# Substitutions in a minibinder against Crossiella chorismate-pyruvate lyase

The starting design is an 81-residue minibinder that meets its target, chorismate-pyruvate lyase from Crossiella, with three helices. The first lies across target strands and an adjoining helix, while the other two add contacts around it. All structures are computed, and each effect on binding is inferred from a prediction of the interface rather than measured.

Target sequence: MPVPLGDLSDLPATTRMLLAADGSTTALLEALLRAPLTAVVDRQETHTANSVPAPLREMLRTARGGGYVHRHSRLLTPTEQVVSINLVLLPRQEADALIPPGQRPLGRHLTGNRLAAGREALGRFTAHWPPRSGLEPCVGKDYLIHLRSGARIYVRELFNPCLVAPR

Starting design: MRPESRRRVMRLYAEALELARRLGDERARGQAAFSREEKLELSASIRESVRFLRRELEENRDDPEAAEFLRRLIDIYESAL

Modelled complex:
């Protein structure tokens, strides 16, 4: 179960900066690592049902019957080291414009096409880092990206504990 | 549902989606994801999440859409045990 992080004072400086930032996570990670990052999509599922669960609909401002795309991805260094593991829920009706081509990270795509109007932080937390033994602690954060269209994207990011120390 | 509870439930939904994806890939590709010890720790984490979700379900029993979502989320977690 993800555990909320209230006070960041006991975390390393770079971890505090990354978790507190309200801008592009990709750009911050590229600056920290001094390397360009690419996205690899592990799974992308379109949910075409006419209903979205009420808590999700309320948070994401989704009309009934709108649907969402569930996108699971990783950000990689040029040496294919996994930097982050990301879940994105984006509106199905806008998916063609929102989904980046090739290996472009989502945040870079949204900024480059002027699709995002802002970000709303939801929180920061400790969680398990899935790619290894599955129980190594990591830090993560989640937020909403507010689109010019009025729709919202949910983003949850988990950071590799070898690169973004959780303690 | 209270805004703080909604945020926490959303994080659990995100965790459940990632867990389901990983377990599905495991079955499809034959890669064992967890040792026995890791499965015991994962099970404990899942039970903690389910306890929280059941409390939220009780708090929201009079909201049919929220209750149905919480039951489905509990089912996803319990199916991973």
């Amino acid at each position: 179960m993800p555990v909320p992080l209230g006070d960041l004072s006991d975390l390393p400086a770079t971890t505090r900066m990354l978790l507190a930032a309200d801008g592009s996570t990709t750009a911050l990670l590229e600056a920290l690592l001094r390397a360009p990052l690419t996205a690899v999509v592990d799974r992308q599922e379109t949910h075409t049902a006419n209903s979205v669960p009420a808590p999700l609909r309320e948070m994401l401002r989704t009309a009934r019957g709108g649907g969402y795309v569930h996108r699971h991805s990783r950000l990689l260094t040029p040496t294919e080291q996994v930097v982050s593991i990301n879940l994105v829920l984006l509106p199905r009706q806008e998916a063609d414009a929102l989904i980046p081509p090739g290996q472009r990270p989502l945040g870079r795509h949204l900024t480059g096409n002027r699709l995002a109007a802002g970000r709303e932080a939801l929180g920061r937390f400790t969680a398990h880092w899935p790619p290894r033994s599955g129980l190594e602690p990591c830090v993560g954060k989640d937020y909403l990206i507010h689109l010019r269209s009025g729709a919202r994207i949910y983003v949850r990011e988990l950071f590799n504990p070898c690169l973004v120390a959780p303690r | 549902m209270r805004p703080e509870s909604r945020r926490r439930v959303m994080r659990l939904y995100a965790e459940a989606l990632e867990l389901a994806r990983r377990l599905g890939d495991e079955r499809a590709r034959g890669q064992a994801a967890f040792s026995r010890e890791e499965k015991l720790e994962l099970s404990a984490s899942i039970r903690e999440s389910v306890r929280f979700l059941r409390r939220e379900l009780e708090e929201n029993r009079d909201d049919p859409e929220a209750a149905e979502f919480l039951r489905r989320l509990i089912d996803i977690y319990e199916s991973a045990l």

On binder helix 1, Met10 rests among the target's Leu56, Met59, Leu89 and Tyr154, while Arg6 and Arg11 form salt bridges with target Glu58 and Asp142, respectively. Helix 2 meets the target's N-terminus and its loop around Leu135. On helix 3, Phe69 lies against target Pro53 and Pro55, and Glu65 pairs with target Arg57 and Arg64. Each mutant is made from, and compared with, the baseline, meaning the best design so far.

## 1. R11L

R11L is predicted to leave binding about the same and is not kept. Arg11 on helix 1 pairs with target Asp142 and hydrogen-bonds to the Leu122 backbone. Leucine does neither, but stays against target Phe125 and adds Pro2. Binder Arg7 takes over the salt bridge, which may offset the loss.

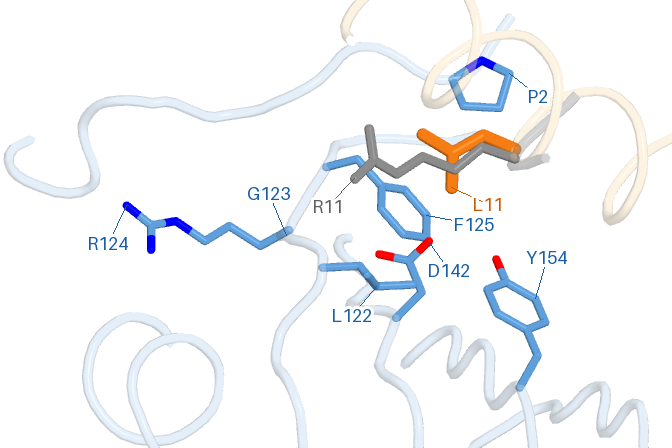
R11L near target Pro2, Phe125 and Asp142, with the old side chain gray, the new one orange and target residues blue. Dashes in these pictures mark polar contacts in a single prediction; the text goes by what most predictions agree on, which may be fewer bonds.

## 2. A14E/E48R

A14E/E48R is predicted to diminish binding. On helix 1, position 14 leaves target Arg156 for Leu87, Leu89 and a hydrogen bond to His70. On helix 2, position 48 loses target Met1. A carboxylate beside leucines may be costly, but the two substitutions are not separated.

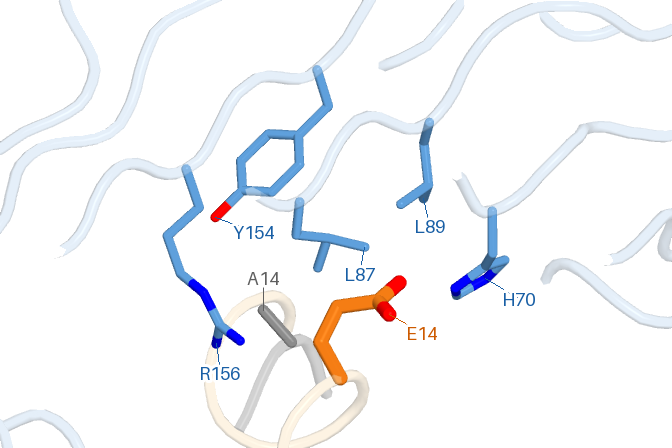
A14E among target His70, Leu87, Leu89 and Arg156.

## 3. M10K/E41T

Predicted binding falls sharply with M10K/E41T. The mutant cannot be placed reliably on the target, so its contacts are unknown. Lysine would bring a charge into the hydrophobic site of binder Met10, a plausible cause, although replacing helix 2's Glu41 beside target Leu135 may contribute.

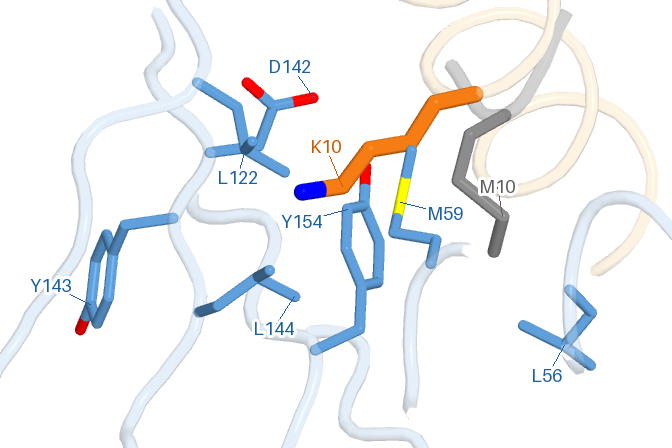
M10K overlaid on the baseline pose, near target Leu56, Met59 and Tyr154.

## 4. M10F/E65D

Together, M10F/E65D are expected to diminish binding. Binder Phe10 keeps target Leu56 and Met59 and adds Pro55, but loses Leu89 and Tyr154. The shorter Asp65 lacks the salt bridges to target Arg57 and Arg64. Either a poorly fitting rigid ring or the lost charge pairs could be responsible.

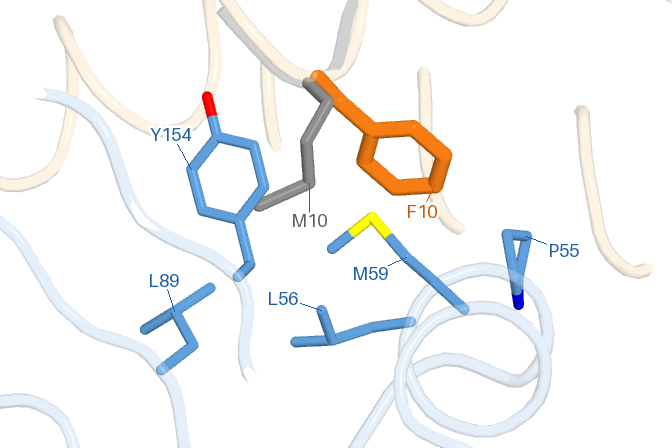
M10F among target Pro55, Leu56, Met59, Leu89 and Tyr154.

## 5. R11K/E65A

R11K/E65A is predicted to diminish binding greatly, and no dependable complex emerges. Both original side chains form salt bridges with the target. Since lysine retains the charge and even leucine is tolerated at binder position 11, the old contacts do not readily explain so large a drop.

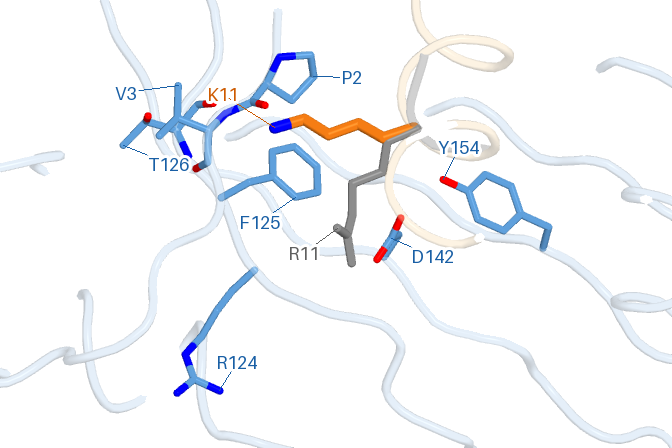
R11K superimposed on the baseline pose, beside target Pro2, Phe125 and Asp142.

## 6. L17S/R21K

With L17S/R21K, computed binding weakens. On helix 1, Leu17 sits against target His70 and Leu87, and Arg21 against target Arg43 and His72. Both replacements only graze the surface. The lost packing appears to outweigh a new hydrogen bond from binder Tyr13 to target His70.

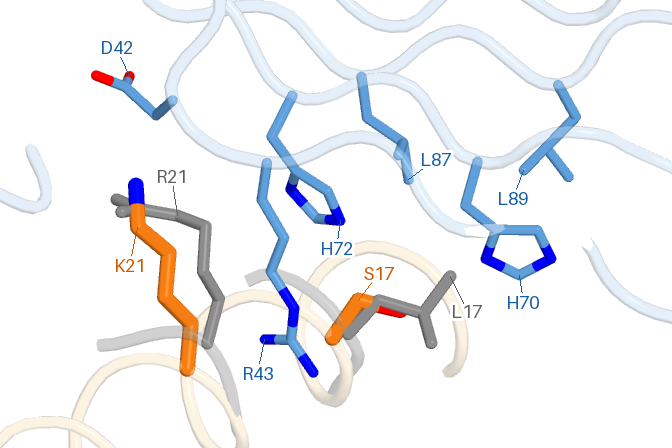
L17S/R21K facing target Arg43, His70, His72 and Leu87.

## 7. R11K/E41W

A large loss of binding is predicted for R11K/E41W, whose position on the target is uncertain. Lysine may not reproduce arginine's bonding to target Asp142 and Leu122, or tryptophan may be too bulky beside target Leu135. Both mutants containing R11K fare badly, but neither isolates it.

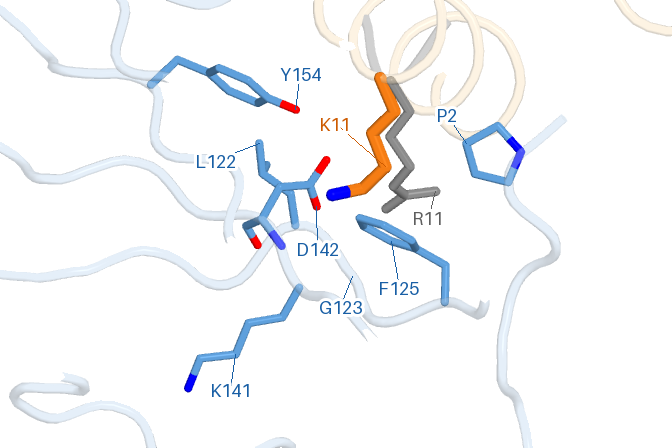
R11K placed in the baseline pose, near target Leu122, Phe125 and Asp142.

## 8. A14M/F69M

A14M/F69M is predicted to boost binding and becomes the baseline. Where Ala14 meets only target Arg156, methionine reaches Leu87, Leu89 and Tyr154 on the target's strands. On helix 3, Met69 keeps target Pro53 and Pro55 and adds Leu56. Binder Tyr13 also gains a hydrogen bond to the backbone of target Ser51, although binder Arg11 and Glu18 lose hydrogen bonds. Flexible nonpolar side chains seem to suit both hydrophobic patches, but neither substitution can be credited alone.

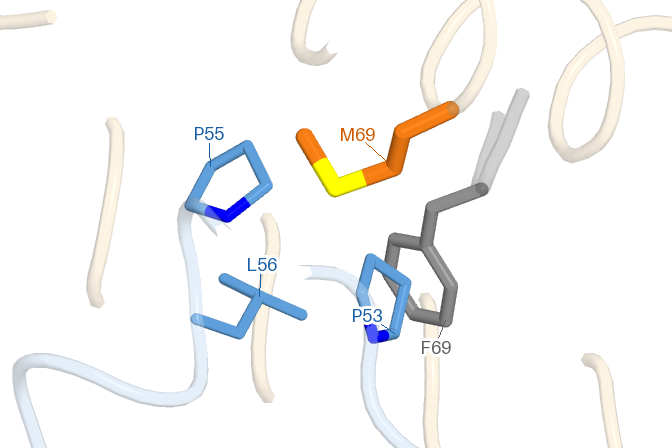
F69M against target Pro53, Pro55 and Leu56.

## 9. I46F/E48V

I46F/E48V makes little difference to predicted binding, so the baseline stands. On helix 2, either side chain at position 46 touches target Met1, and neither at position 48 has a lasting partner. The added hydrophobicity apparently finds little more to cover.

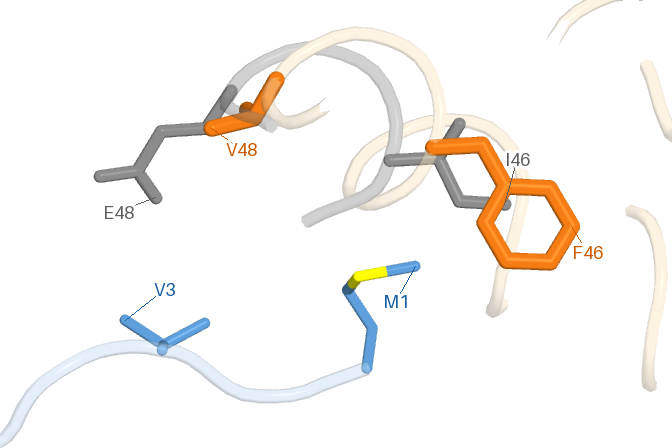
I46F/E48V near target Met1 and Val3.

## 10. S49T

S49T is predicted to boost binding and is carried forward. Serine and threonine at this helix 2 position both merely brush target Met1, so direct contact does not explain the gain. Elsewhere, binder Ser45 and Arg72 gain hydrogen bonds to the target backbone at Met1 and Ser51, respectively. The extra methyl group may subtly change how the binder sits.

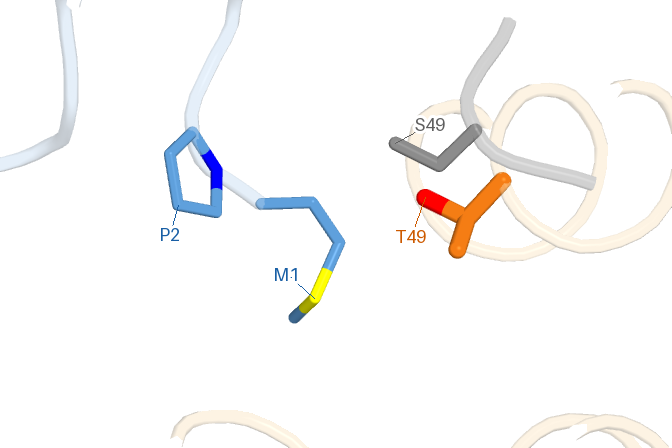
S49T beside target Met1 and Pro2.

## 11. M14D/R21L

M14D/R21L is expected to diminish binding severely. Binder Asp14 keeps target Leu87 and forms a salt bridge with Arg156, but gives up Leu89 and Tyr154. Binder Leu21 removes a like-charge pairing with target Arg43, yet scarcely reaches that residue. Lost hydrophobic packing at position 14 is a likely, though not isolated, cause.

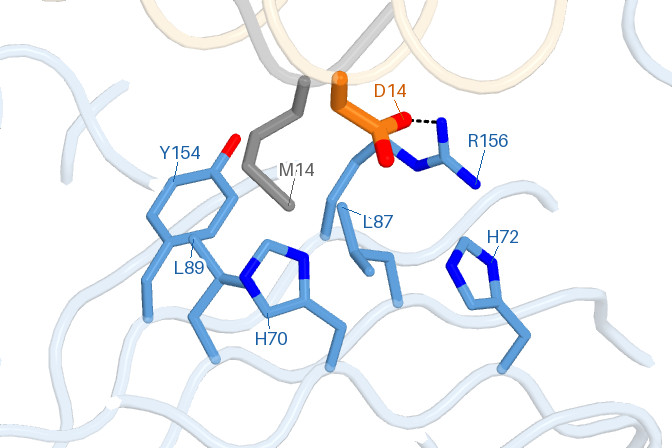
M14D among target Leu87, Leu89, Tyr154 and Arg156.

## 12. E18Q

Modelled binding holds steady with E18Q, which is not adopted. This helix 1 residue exchanges a salt bridge with target Arg43 for packing against target Leu87, suggesting that its charge is dispensable.

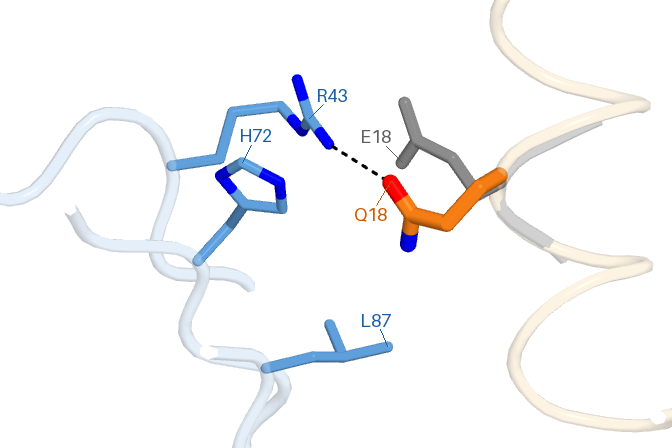
E18Q near target Arg43, His72 and Leu87.

## 13. M10E/T49V

For M10E/T49V, the prediction is a steep drop in binding, with no trustworthy placement of the binder. Glutamate would put a charge where Met10 contacts target Leu56, Met59 and Tyr154, while valine removes the hydroxyl at binder position 49. Alongside M10K, this suggests that the site disfavors either charge, although both mutants carry a second substitution.

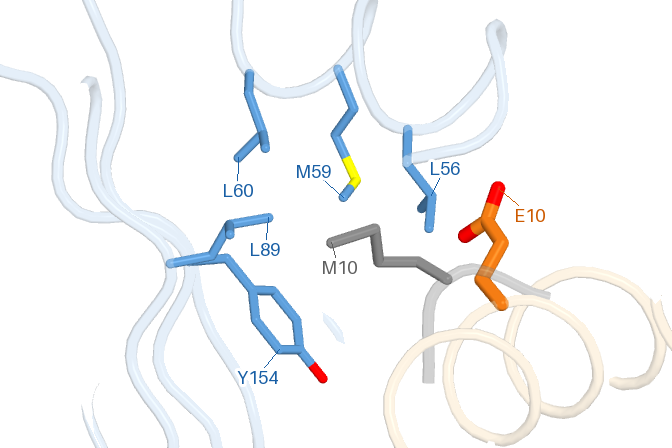
M10E overlaid on the baseline pose, among target Leu56, Met59, Leu60 and Tyr154.

## 14. E38V/E65T

E38V/E65T leaves predicted binding essentially unchanged and is set aside. On helix 2, Val38 keeps target Ser133 and Leu135 but loses the hydrogen bond to the Gly134 backbone. Binder Glu65 now lies near the like-charged target Glu58; threonine removes that pairing, keeping target Pro55 but not Ala54. The effects may cancel, or both may be small.

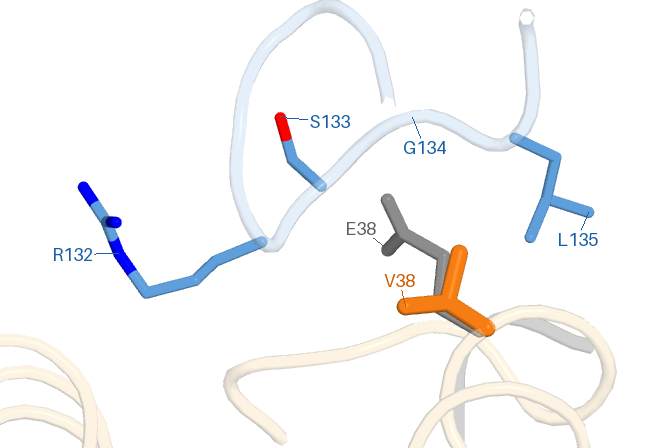
E38V along the target loop from Arg132 to Leu135.

## 15. R6V/T49S

R6V/T49S is predicted to diminish binding. Binder Val6 still touches target Met59 but forfeits the salt bridge to Glu58 without finding a new partner. Restoring Ser49 undoes an earlier gain, and binder Ser45 loses its hydrogen bond to target Met1, so valine's own effect is unclear.

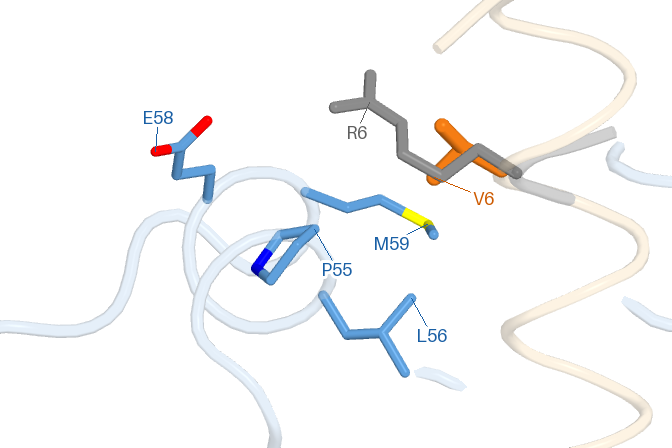
R6V beside target Leu56, Glu58 and Met59.

## 16. R6L/E65A

A boost in binding is predicted for R6L/E65A, which becomes the baseline. Binder Leu6 gives up the salt bridge to target Glu58 but covers Leu56 as well as Met59. Binder Ala65 retains target Pro55 and removes the negative charge near Glu58. Wider hydrophobic contact and reduced repulsion may both contribute.

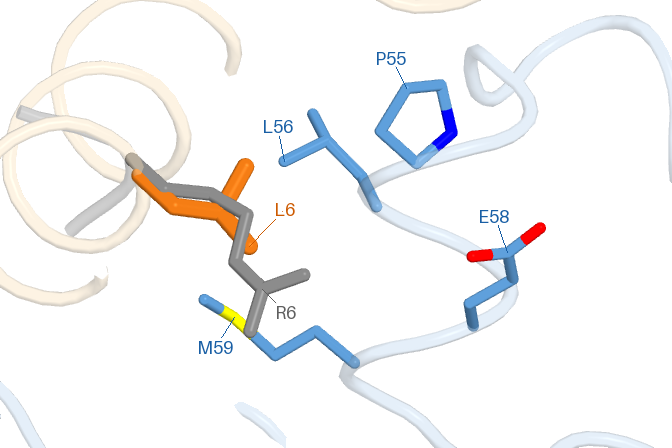
R6L near target Pro55, Leu56, Glu58 and Met59.

## 17. L6A

L6A is predicted to diminish binding, so leucine stays. Alanine loses target Leu56 and hardly reaches Met59. This single substitution supports the inference that binder position 6 benefits from a side chain long enough to rest on the target helix.

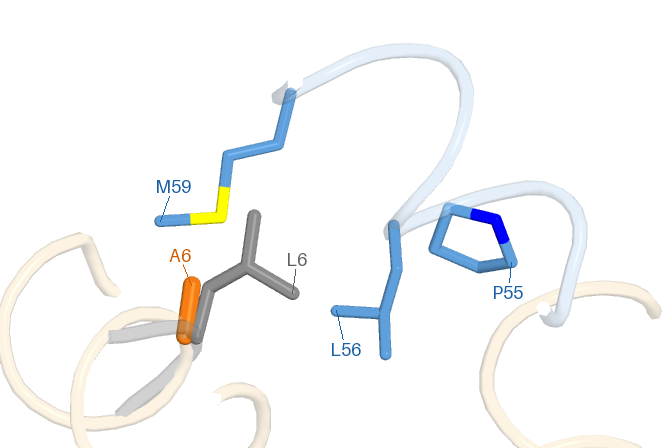
L6A facing target Pro55, Leu56 and Met59.

## The resulting design and the target's preferences

The best design is mutant 16, which carries R6L/A14M/S49T/E65A/F69M. It is predicted to bind far better than the starting design, and its interface is modelled with confidence.

Final design: MRPESLRRVMRLYMEALELARRLGDERARGQAAFSREEKLELSASIRETVRFLRRELEENRDDPAAAEMLRRLIDIYESAL

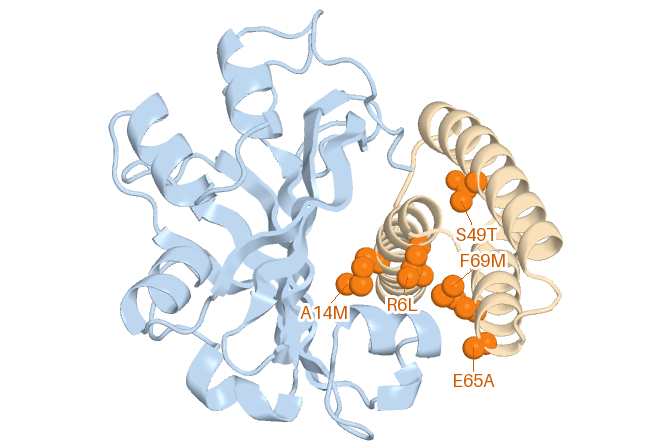
The whole final complex, with the target pale blue, the binder pale orange and side chains that differ from the start as orange spheres.

The predictions favor a binder that covers the target's hydrophobic surface, from Pro53, Pro55, Leu56 and Met59 across to Leu87, Leu89 and Tyr154, with long nonpolar side chains. Here these are the binder's Leu6, Met10, Met14 and Met69, helped by Tyr13, although most of the evidence comes from paired substitutions. Around this core, binder Arg11 and Glu15 pair with target Asp142 and Arg156, and binder Tyr13, Ser45 and Arg72 hydrogen-bond to the target backbone. Threonine is favored over serine at binder position 49, and a small neutral residue suits position 65 in the final context. Binder positions 18, 38, 46 and 48 appear more permissive.

The predictions argue against a charge or phenylalanine at binder position 10, an acidic residue at 14, alanine at 6, and shortening 17 and 21 together. Lysine at 11 also warrants caution, even though leucine is tolerated there.